# Designing an antibody against a DUF424 family protein

An arginine on a loop stands out in this site on a DUF424 family protein from the DPANN group, its positive charge facing glutamates of the starting antibody Fv. All structures and effects described here are a model's predictions, unverified by experiment.

Target: MVAVADKELIGKKFKFRNTDFFVNPRFYKGRSASEKEIIVLLKSAVSMNLVGAKSVACGKSSGAISDENILMISKKVPHAQAIVMQI

Starting design: VH: EVKLEESGGGLVQPGGSMKLSCAASGFPFRLYPIDWVRQSPEKGLEWVAEIESAALKYAIHYAESVKGRFTVSRDDSKSSVYLQMNSLRAEDTGIYYCSGGYGEYWGQGTLVTVSA VL: QVVLTQSPGIMSASPGEKVTITCSASSSVNSIYWFQQKPGTSPKLWIYSTDELDSGVPARFRGSGSGTSYSLTISRMEAEDAATYYCQQTSYYPYTFGGGTKLEIK

The predicted pose of the binder on its target:
């Protein structure tokens, strides 16, 4: 599992319909990385969980994320999840 | 700039049919659910239907008052959503809006009048 | 379904007065949206997620509440604030709106 969040979103909570979405620092926090580093990491990932416009854009650039993987959890914040199939 | 534009309203007799269209531009239409909302003096604002994005498998939900009579659909390639209205009743009269971006964007509305 | 009851239905306020509009839910909801509508125009998103002002909304507006009790407050009424305000819940289908509060300037 590779978890990536836009830095400014870490620790924020979004009310989404009848639930809350928490950008949990324990789940998403790690070292800072460039977009290029993140794309390389995502190309070899078995699964991913991405929050924010920059992080989701990296997922799209890696080839693992398309529009059907993207759920808007607020007016402007996307969340994407994928499991890479081995076929 | 962002634009939502409803069309297809007009005068129709009870029991008749009508199809509304909503064309969108200027925002990532395919990532959001799209809702139909109507407004009348008697009922105020009333949610009618929602069609989800591809992420939620285009799931559809209807208000109880329109189930079985109305059908919503979307065409992401045309950035458009449609509302097919059948077996129309006087209480369906109102201004019909399409809404996107979780309420951020609304069209100007199209008037539907159901009258004998 | 969740019924939203707005109070008052109509009110007037002088410039500079504090205004409070309430939205009461028949059962608990996660958050409330507020819309402003002026005659001849479409509803406009004003406050989302209970307390977040939409872009361009003056800082004199405030949203608050939780559970079944929510409010929209204007710290100092201005003439341009005269409009009808609607609350909405999207926690449970069917989505529902309040009946509206018509706010007039004295």
């Amino acid at each position: 599992m590779v978890a990536v969040a836009d830095k400014e979103l870490i620790g924020k909570k979004f009310k989404f319909r009848n639930t809350d979405f928490f950008v949990n620092p324990r789940f998403y926090k790690g070292r800072s990385a460039s977009e290029k580093e993140i794309i390389v990491l995502l190309k070899s990932a078995v699964s991913m969980n991405l929050v924010g416009a920059k992080s989701v854009a990296c997922g799209k650039s890696s080839g693992a994320i398309s529009d059907e993987n993207i759920l808007m959890i607020s007016k402007k914040v996307p969340h994407a999840q994928a499991i890479v199939m081995q076929i | 700039e962002v634009k939502l534009e409803e069309s297809g309203g007009g005068l129709v007799q009870p029991g008749g049919s009508m199809k509304l269209s909503c064309a969108a531009s200027g925002f990532p239409f395919r990532l959001y659910p799209i809702d139909w909302v109507r407004q009348s003096p008697e009922k105020g604002l009333e949610w009618v239907a929602e069609i989800e994005s591809a992420a939620l498998k285009y799931a559809i939900h209807y208000a109880e008052s329109v189930k079985g009579r109305f059908t919503v659909s979307r065409d992401d390639s045309k950035s458009s959503v449609y509302l097919q209205m059948n077996s129309l009743r006087a209480e369906d009269t109102g201004i019909y809006y399409c809404s996107g971006g979780y309420g951020e964007y609304w069209g100007q509305g199209t008037l539907v009048t159901v009258s004998a | 379904q969740v019924v939203l009851t707005q109070s008052p239905g109509i009110m007037s306020a002088s410039p500079g007065e504090k205004v409070t509009i309430t939205c009461s839910a028949s059962s608990s909801v996660n958050s409330i949206y507020w819309f402003q509508q002026k005659p001849g125009t479409s509803p406009k998103l004003w406050i989302y997620s209970t307390d977040e002002l939409d872009s361009g909304v003056p800082a004199r507006f405030r949203g608050s509440g939780s559970g079944t009790s929510y409010s929209l407050t204007i710290s100092r009424m201005e003439a341009e604030d005269a409009a009808t305000y609607y609350c909405q819940q999207t926690s449970y289908y069917p989505y529902t709106f309040g009946g509206g509060t018509k706010l007039e300037i004295k």

The prefixes H: and L: mark the binder's heavy and light chains, and unprefixed residues belong to the target. Numbering is sequential along each chain.

At the start, that arginine, R17, formed salt bridges with H:E50 and H:E52. Nearby, H:L31 and H:Y102 rested against M72, while K75 paired with H:E104 and L:D54. Each trial was compared with the working design, the best up to that point.

## Trial 1: L:S91R

Probably, L:S91R left the binder holding the target far less tightly. The CDR-L3 serine had hydrogen-bonded to the R17 backbone and lain against N18; the variant had no reliable pose. Arginine may have been too long for this spot, and it brought positive charge toward R17.

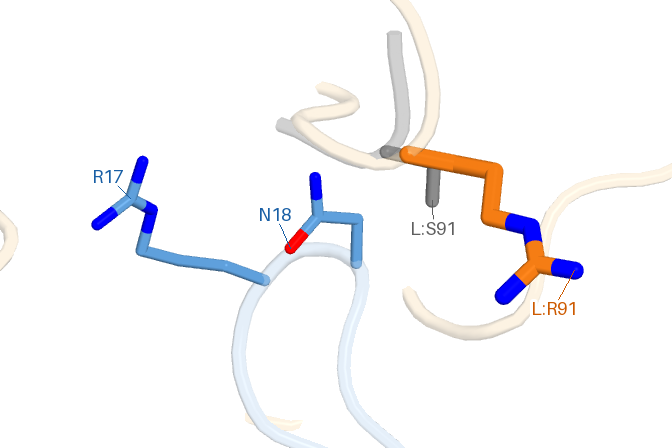
L:S91R beside R17 and N18, with the old side chain gray, the new one orange and target residues blue. Dashes in these pictures mark polar contacts in a single prediction; a bond that most other predictions lack is treated as absent in the text.

## Trial 2: H:Y32D

The binding outlook for H:Y32D was strongly negative. The CDR-H1 tyrosine had covered M72 and K75 and hydrogen-bonded to the K75 backbone. With aspartate, no dependable complex emerged, suggesting that a short, charged group could not replace a ring against methionine.

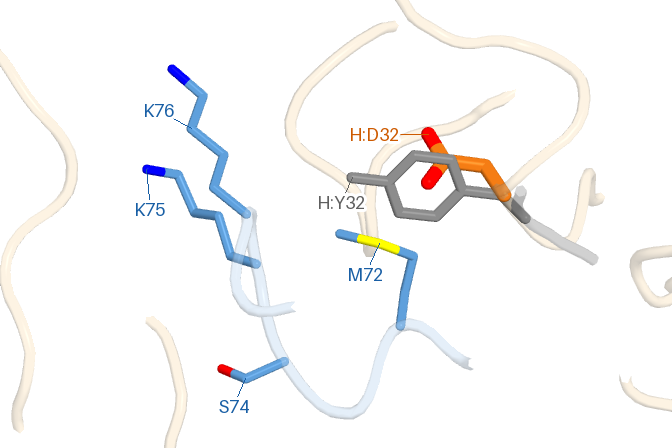
H:Y32D with M72, S74, K75 and K76.

## Trial 3: H:G101S + L:Y93G

The H:G101S + L:Y93G variant was predicted to gain affinity. In CDR-H3, serine only grazed K75, as glycine had, while in CDR-L3 the hydrogen bond from L:Y93 to R17 disappeared. Neighbors adjusted: H:E104 settled against K75, L:Y95 against R17, and L:N30 shifted its packing from R17 to K15. This repacking may explain the gain, though neither mutation could be credited alone. Both entered the working design.

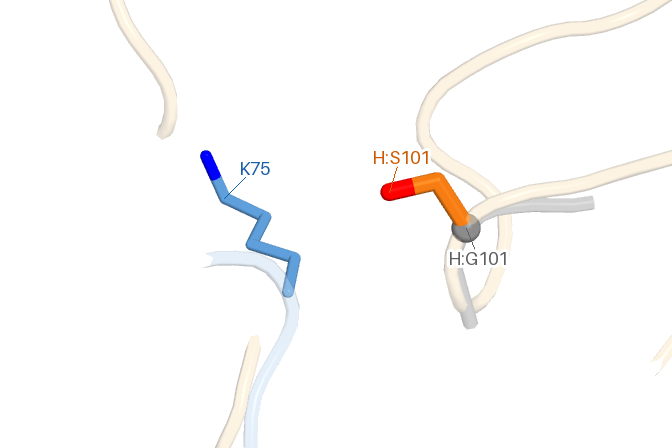
H:G101S near K75.

## Trial 4: H:E104I + L:Y48D

Were the binder to take on H:E104I + L:Y48D, the expected result would be a large loss of binding. The CDR-H3 glutamate had formed a salt bridge with K75, and the framework tyrosine had flanked that lysine. No convincing pose remained, plausibly because K75 lost a charge partner and an aromatic wall together.

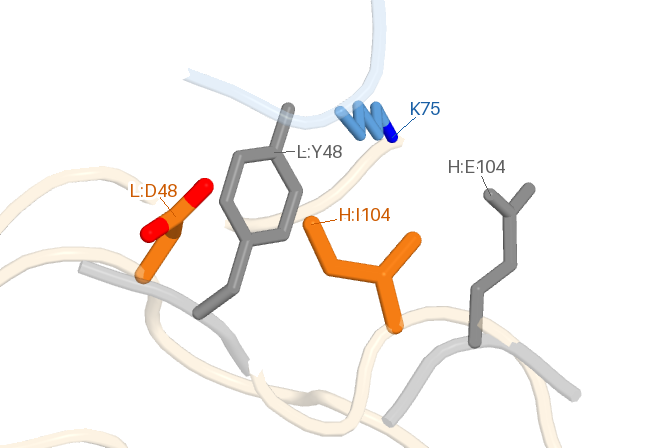
H:E104I and L:Y48D around K75.

## Trial 5: H:Y32F

With H:Y32F, the modelled complex seemed more tightly bound. Phenylalanine kept the packing on M72 and K75 but gave up the backbone hydrogen bond. Together with the aspartate result, this suggested that the ring mattered and the hydroxyl was dispensable. The mutation was carried forward.

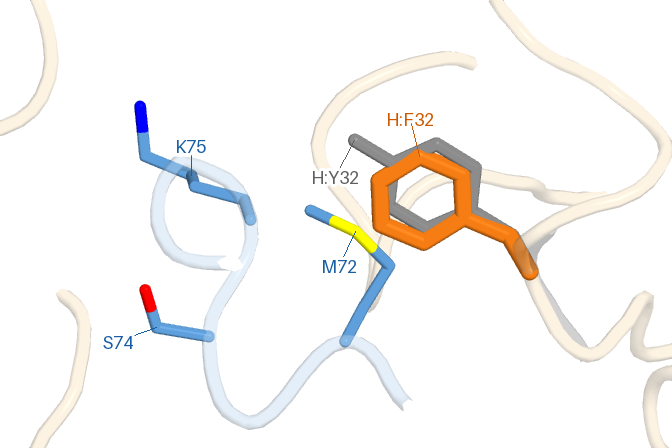
H:Y32F with M72, S74 and K75.

## Trial 6: L:N30Y + L:S91Q

The predicted effect of L:N30Y + L:S91Q on binding was severely detrimental. The CDR-L1 asparagine had hydrogen-bonded to the backbone of R17 and T19, and the serine to that of R17. The variant could not be placed with confidence; larger side chains may have crowded this loop.

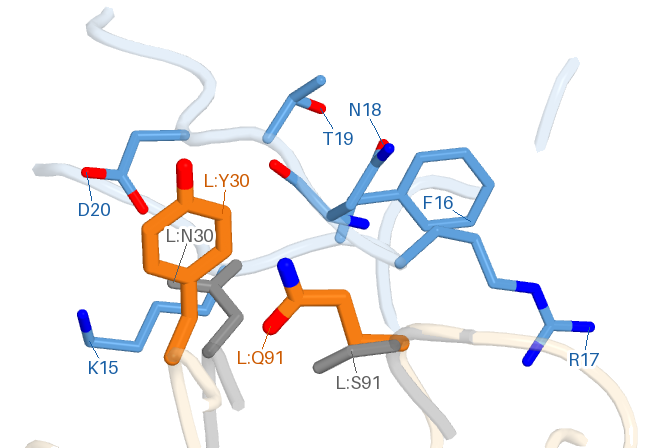
L:N30Y and L:S91Q laid onto the earlier design's pose, beside K15 through D20.

## Trial 7: H:E50D + H:A55K + H:L56M

Probably, H:E50D + H:A55K + H:L56M weakened binding greatly. In CDR-H2, H:E50 had paired with R17, while H:A55 and H:L56 had leaned on L71. No reliable pose was found. Aspartate may have fallen short of R17, or lysine may have suited the nonpolar L71 poorly.

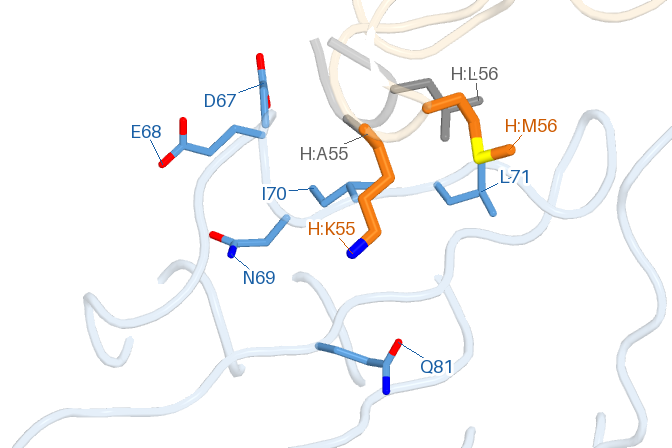
H:A55K and H:L56M with D67 through L71 and Q81.

## Trial 8: H:A55G + L:S91G

For H:A55G + L:S91G, the binding outlook was decidedly negative. H:G55 lost alanine's contact with L71 and merely brushed D67, E68 and I70. L:G91 lost the bond to the R17 backbone and most of its contact with N18. A new hydrogen bond from L:Y92 to N18 apparently could not compensate.

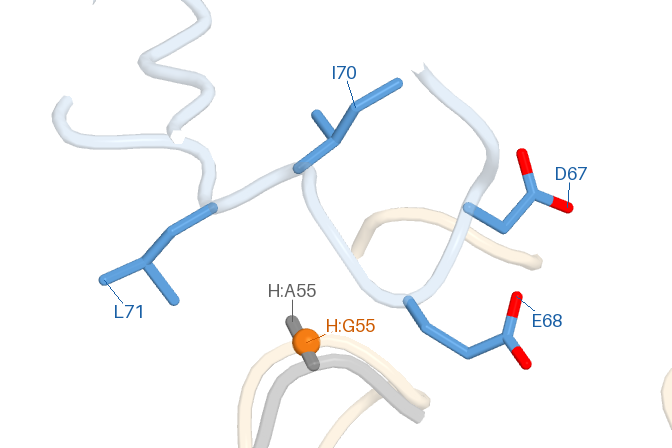
H:A55G with D67, E68, I70 and L71.

## Trial 9: L:N30H

The L:N30H variant was expected to lose affinity. Histidine kept the bond to the T19 backbone, added packing on T19 and hydrogen-bonded to D20, but lost the bond to the R17 backbone. Asparagine's compact amide seemed the better match for the loop's main chain, so it stayed.

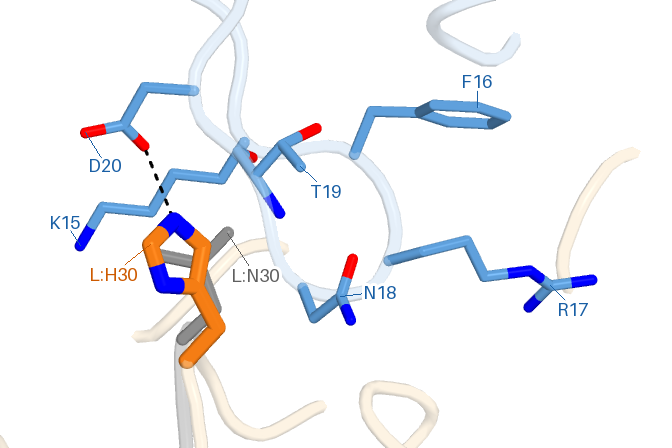
L:N30H beside K15 through D20.

## Trial 10: H:A54K + L:T90N + L:G93Y

Adopting H:A54K + L:T90N + L:G93Y brought a predicted improvement in binding. The CDR-H2 lysine lay against E68, as alanine had, offering a complementary charge though no salt bridge. L:N90 and the restored L:Y93 only skimmed R17.

Elsewhere, L:N30 gained a hydrogen bond to D20 and left K15, L:Y95 traded packing on R17 for a hydrogen bond, and H:A55 left L71. The added polar contacts may have helped, but no single mutation was isolated. All three joined the working design.

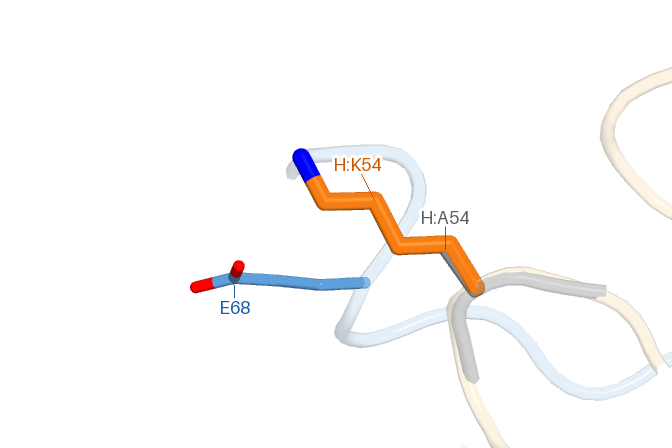
H:A54K beside E68.

## Trial 11: H:F32Y + L:N30K + L:S91N

With H:F32Y + L:N30K + L:S91N, the modelled complex seemed much more loosely bound, and its pose was uncertain. Tyrosine had been tolerated against M72 and K75 before, so suspicion fell on the light chain, where both backbone-binding residues were replaced and a lysine arrived near K15 and R17.

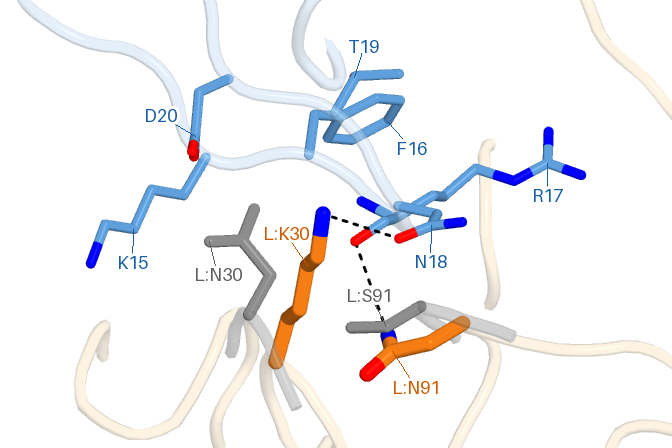
L:N30K and L:S91N beside K15 through D20.

## Trial 12: H:F32Y + H:L56Y + L:S49W

The computed effect of H:F32Y + H:L56Y + L:S49W was highly detrimental, leaving no trustworthy pose. H:L56 had rested on L71, and L:S49 in CDR-L2 had scarcely reached K15. Bulky rings at either position may not have fitted, a likelier cause than the returning H:Y32.

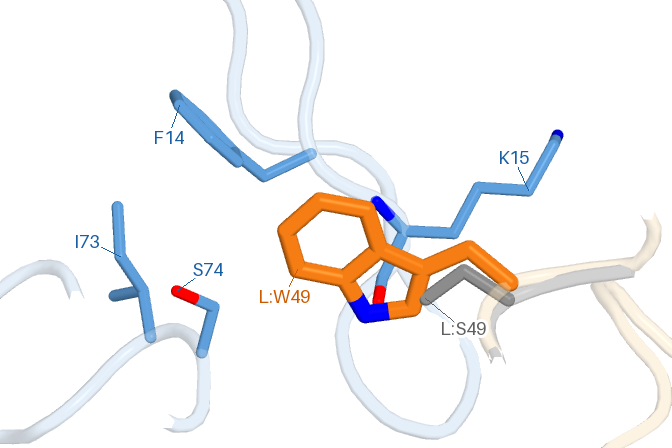
L:S49W laid onto the earlier design's pose, near F14, K15, I73 and S74.

## Trial 13: H:Y102K + L:Y92W

Probably, H:Y102K + L:Y92W left the binder much more weakly attached. H:Y102 in CDR-H3 had nestled against F16, M72 and S74 and hydrogen-bonded to the M72 backbone, while L:Y92 had covered N18. The variant lacked a credible pose. Lysine likely suited that largely nonpolar patch poorly, although tryptophan may have contributed.

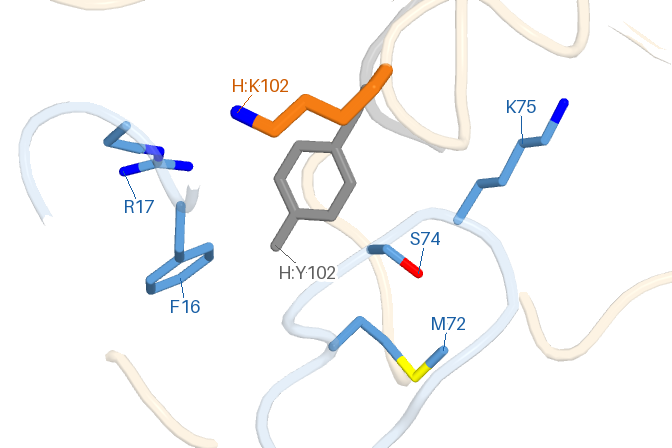
H:Y102K with F16, R17, M72, S74 and K75.

## Trial 14: L:D54E

The binding outlook for L:D54E was likely neutral. Glutamate preserved this CDR-L2 position's salt bridge with K75, suggesting that charge mattered more than length. Farther away, H:R30 packed on D67 but also approached the like-charged K60. The working design kept aspartate.

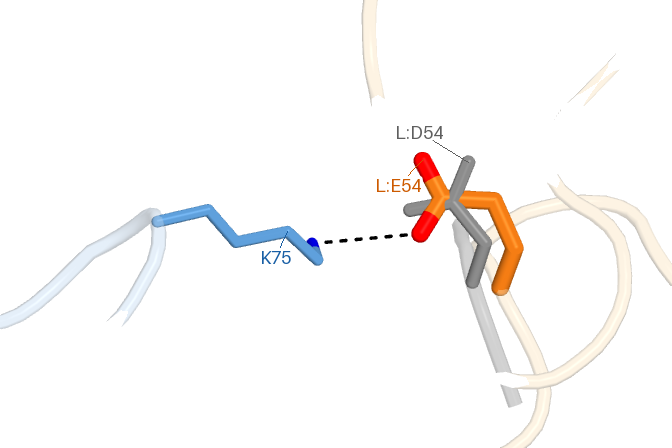
L:D54E beside K75.

## Trial 15: L:S49D + L:Y92D + L:Y95S

The L:S49D + L:Y92D + L:Y95S variant was predicted to lose much affinity. L:D49 remained on the fringe of K15, L:D92 retained little contact with N18, and L:S95 no longer reached R17. The bonds from L:S91 to the R17 backbone and from L:N30 to D20 also vanished. L:Y93 bonded to R17 and L:N30 returned to K15, but these apparently could not offset the losses around the loop.

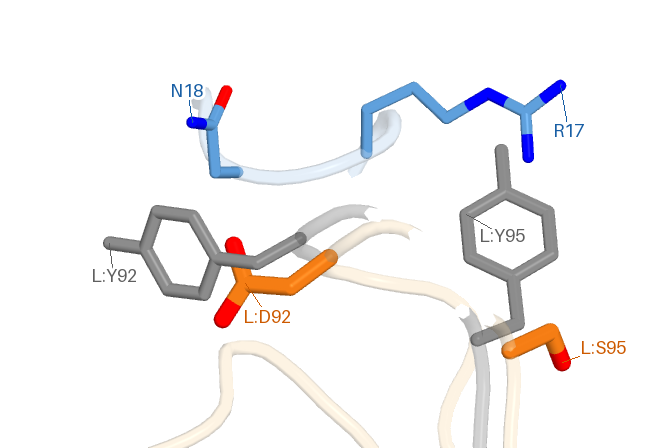
L:Y92D and L:Y95S with R17 and N18.

## Trial 16: H:F32W + L:N30H + L:Y48Q

Were the binder to take on H:F32W + L:N30H + L:Y48Q, a large loss of binding would be expected. No pose was well supported. Histidine alone had already been unfavorable at the R17 loop; enlarging the ring against M72 and K75 and removing the framework ring beside K75 may have deepened the loss.

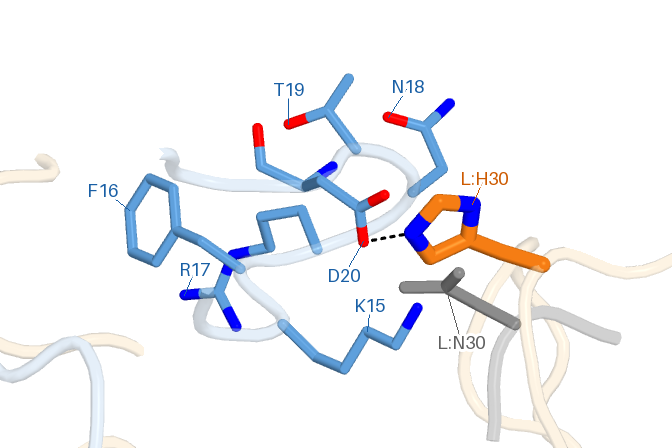
L:N30H beside K15 through D20.

## The final design

The best design emerged from trial 10 and differed from the start by H:Y32F + H:A54K + H:G101S + L:T90N. It was predicted to bind far better than the starting design, with a confidently modelled interface.

Final design: VH: EVKLEESGGGLVQPGGSMKLSCAASGFPFRLFPIDWVRQSPEKGLEWVAEIESKALKYAIHYAESVKGRFTVSRDDSKSSVYLQMNSLRAEDTGIYYCSGSYGEYWGQGTLVTVSA VL: QVVLTQSPGIMSASPGEKVTITCSASSSVNSIYWFQQKPGTSPKLWIYSTDELDSGVPARFRGSGSGTSYSLTISRMEAEDAATYYCQQNSYYPYTFGGGTKLEIK

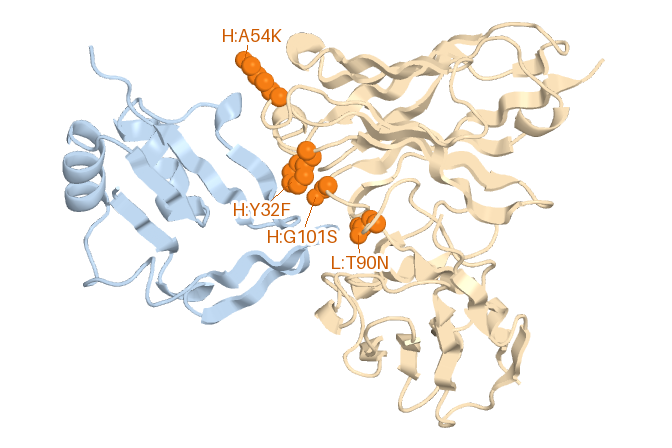
The whole final complex, with the target pale blue, the binder pale orange and side chains that differ from the start as orange spheres.

## What this target wants

At the R17 loop, the predictions favored compact hydrogen-bonding side chains, L:N30 and L:S91, against the backbone. Around them, H:E50 and H:E52 met the arginine's charge, L:Y95 hydrogen-bonded to it, and L:Y92 covered N18.

Along the strand bearing L71 and M72, they favored nonpolar surface from H:L31, H:L56, H:Y102 and H:F32, where phenylalanine outperformed tyrosine. K75 was best served by packing from H:F32, L:L45 and L:Y48, together with H:E104 and either acid at L:54. The acidic helix faced basic residues, H:R30 at D67 and H:K54 at E68.

The predictions argued against arginine at L:91, histidine at L:30 and aspartate at H:32. Less certainly, since these mutations came in combination, they discouraged other replacements of L:N30 or L:S91, swapping interface tyrosines for charged or small residues, and stripping K75 of its partners.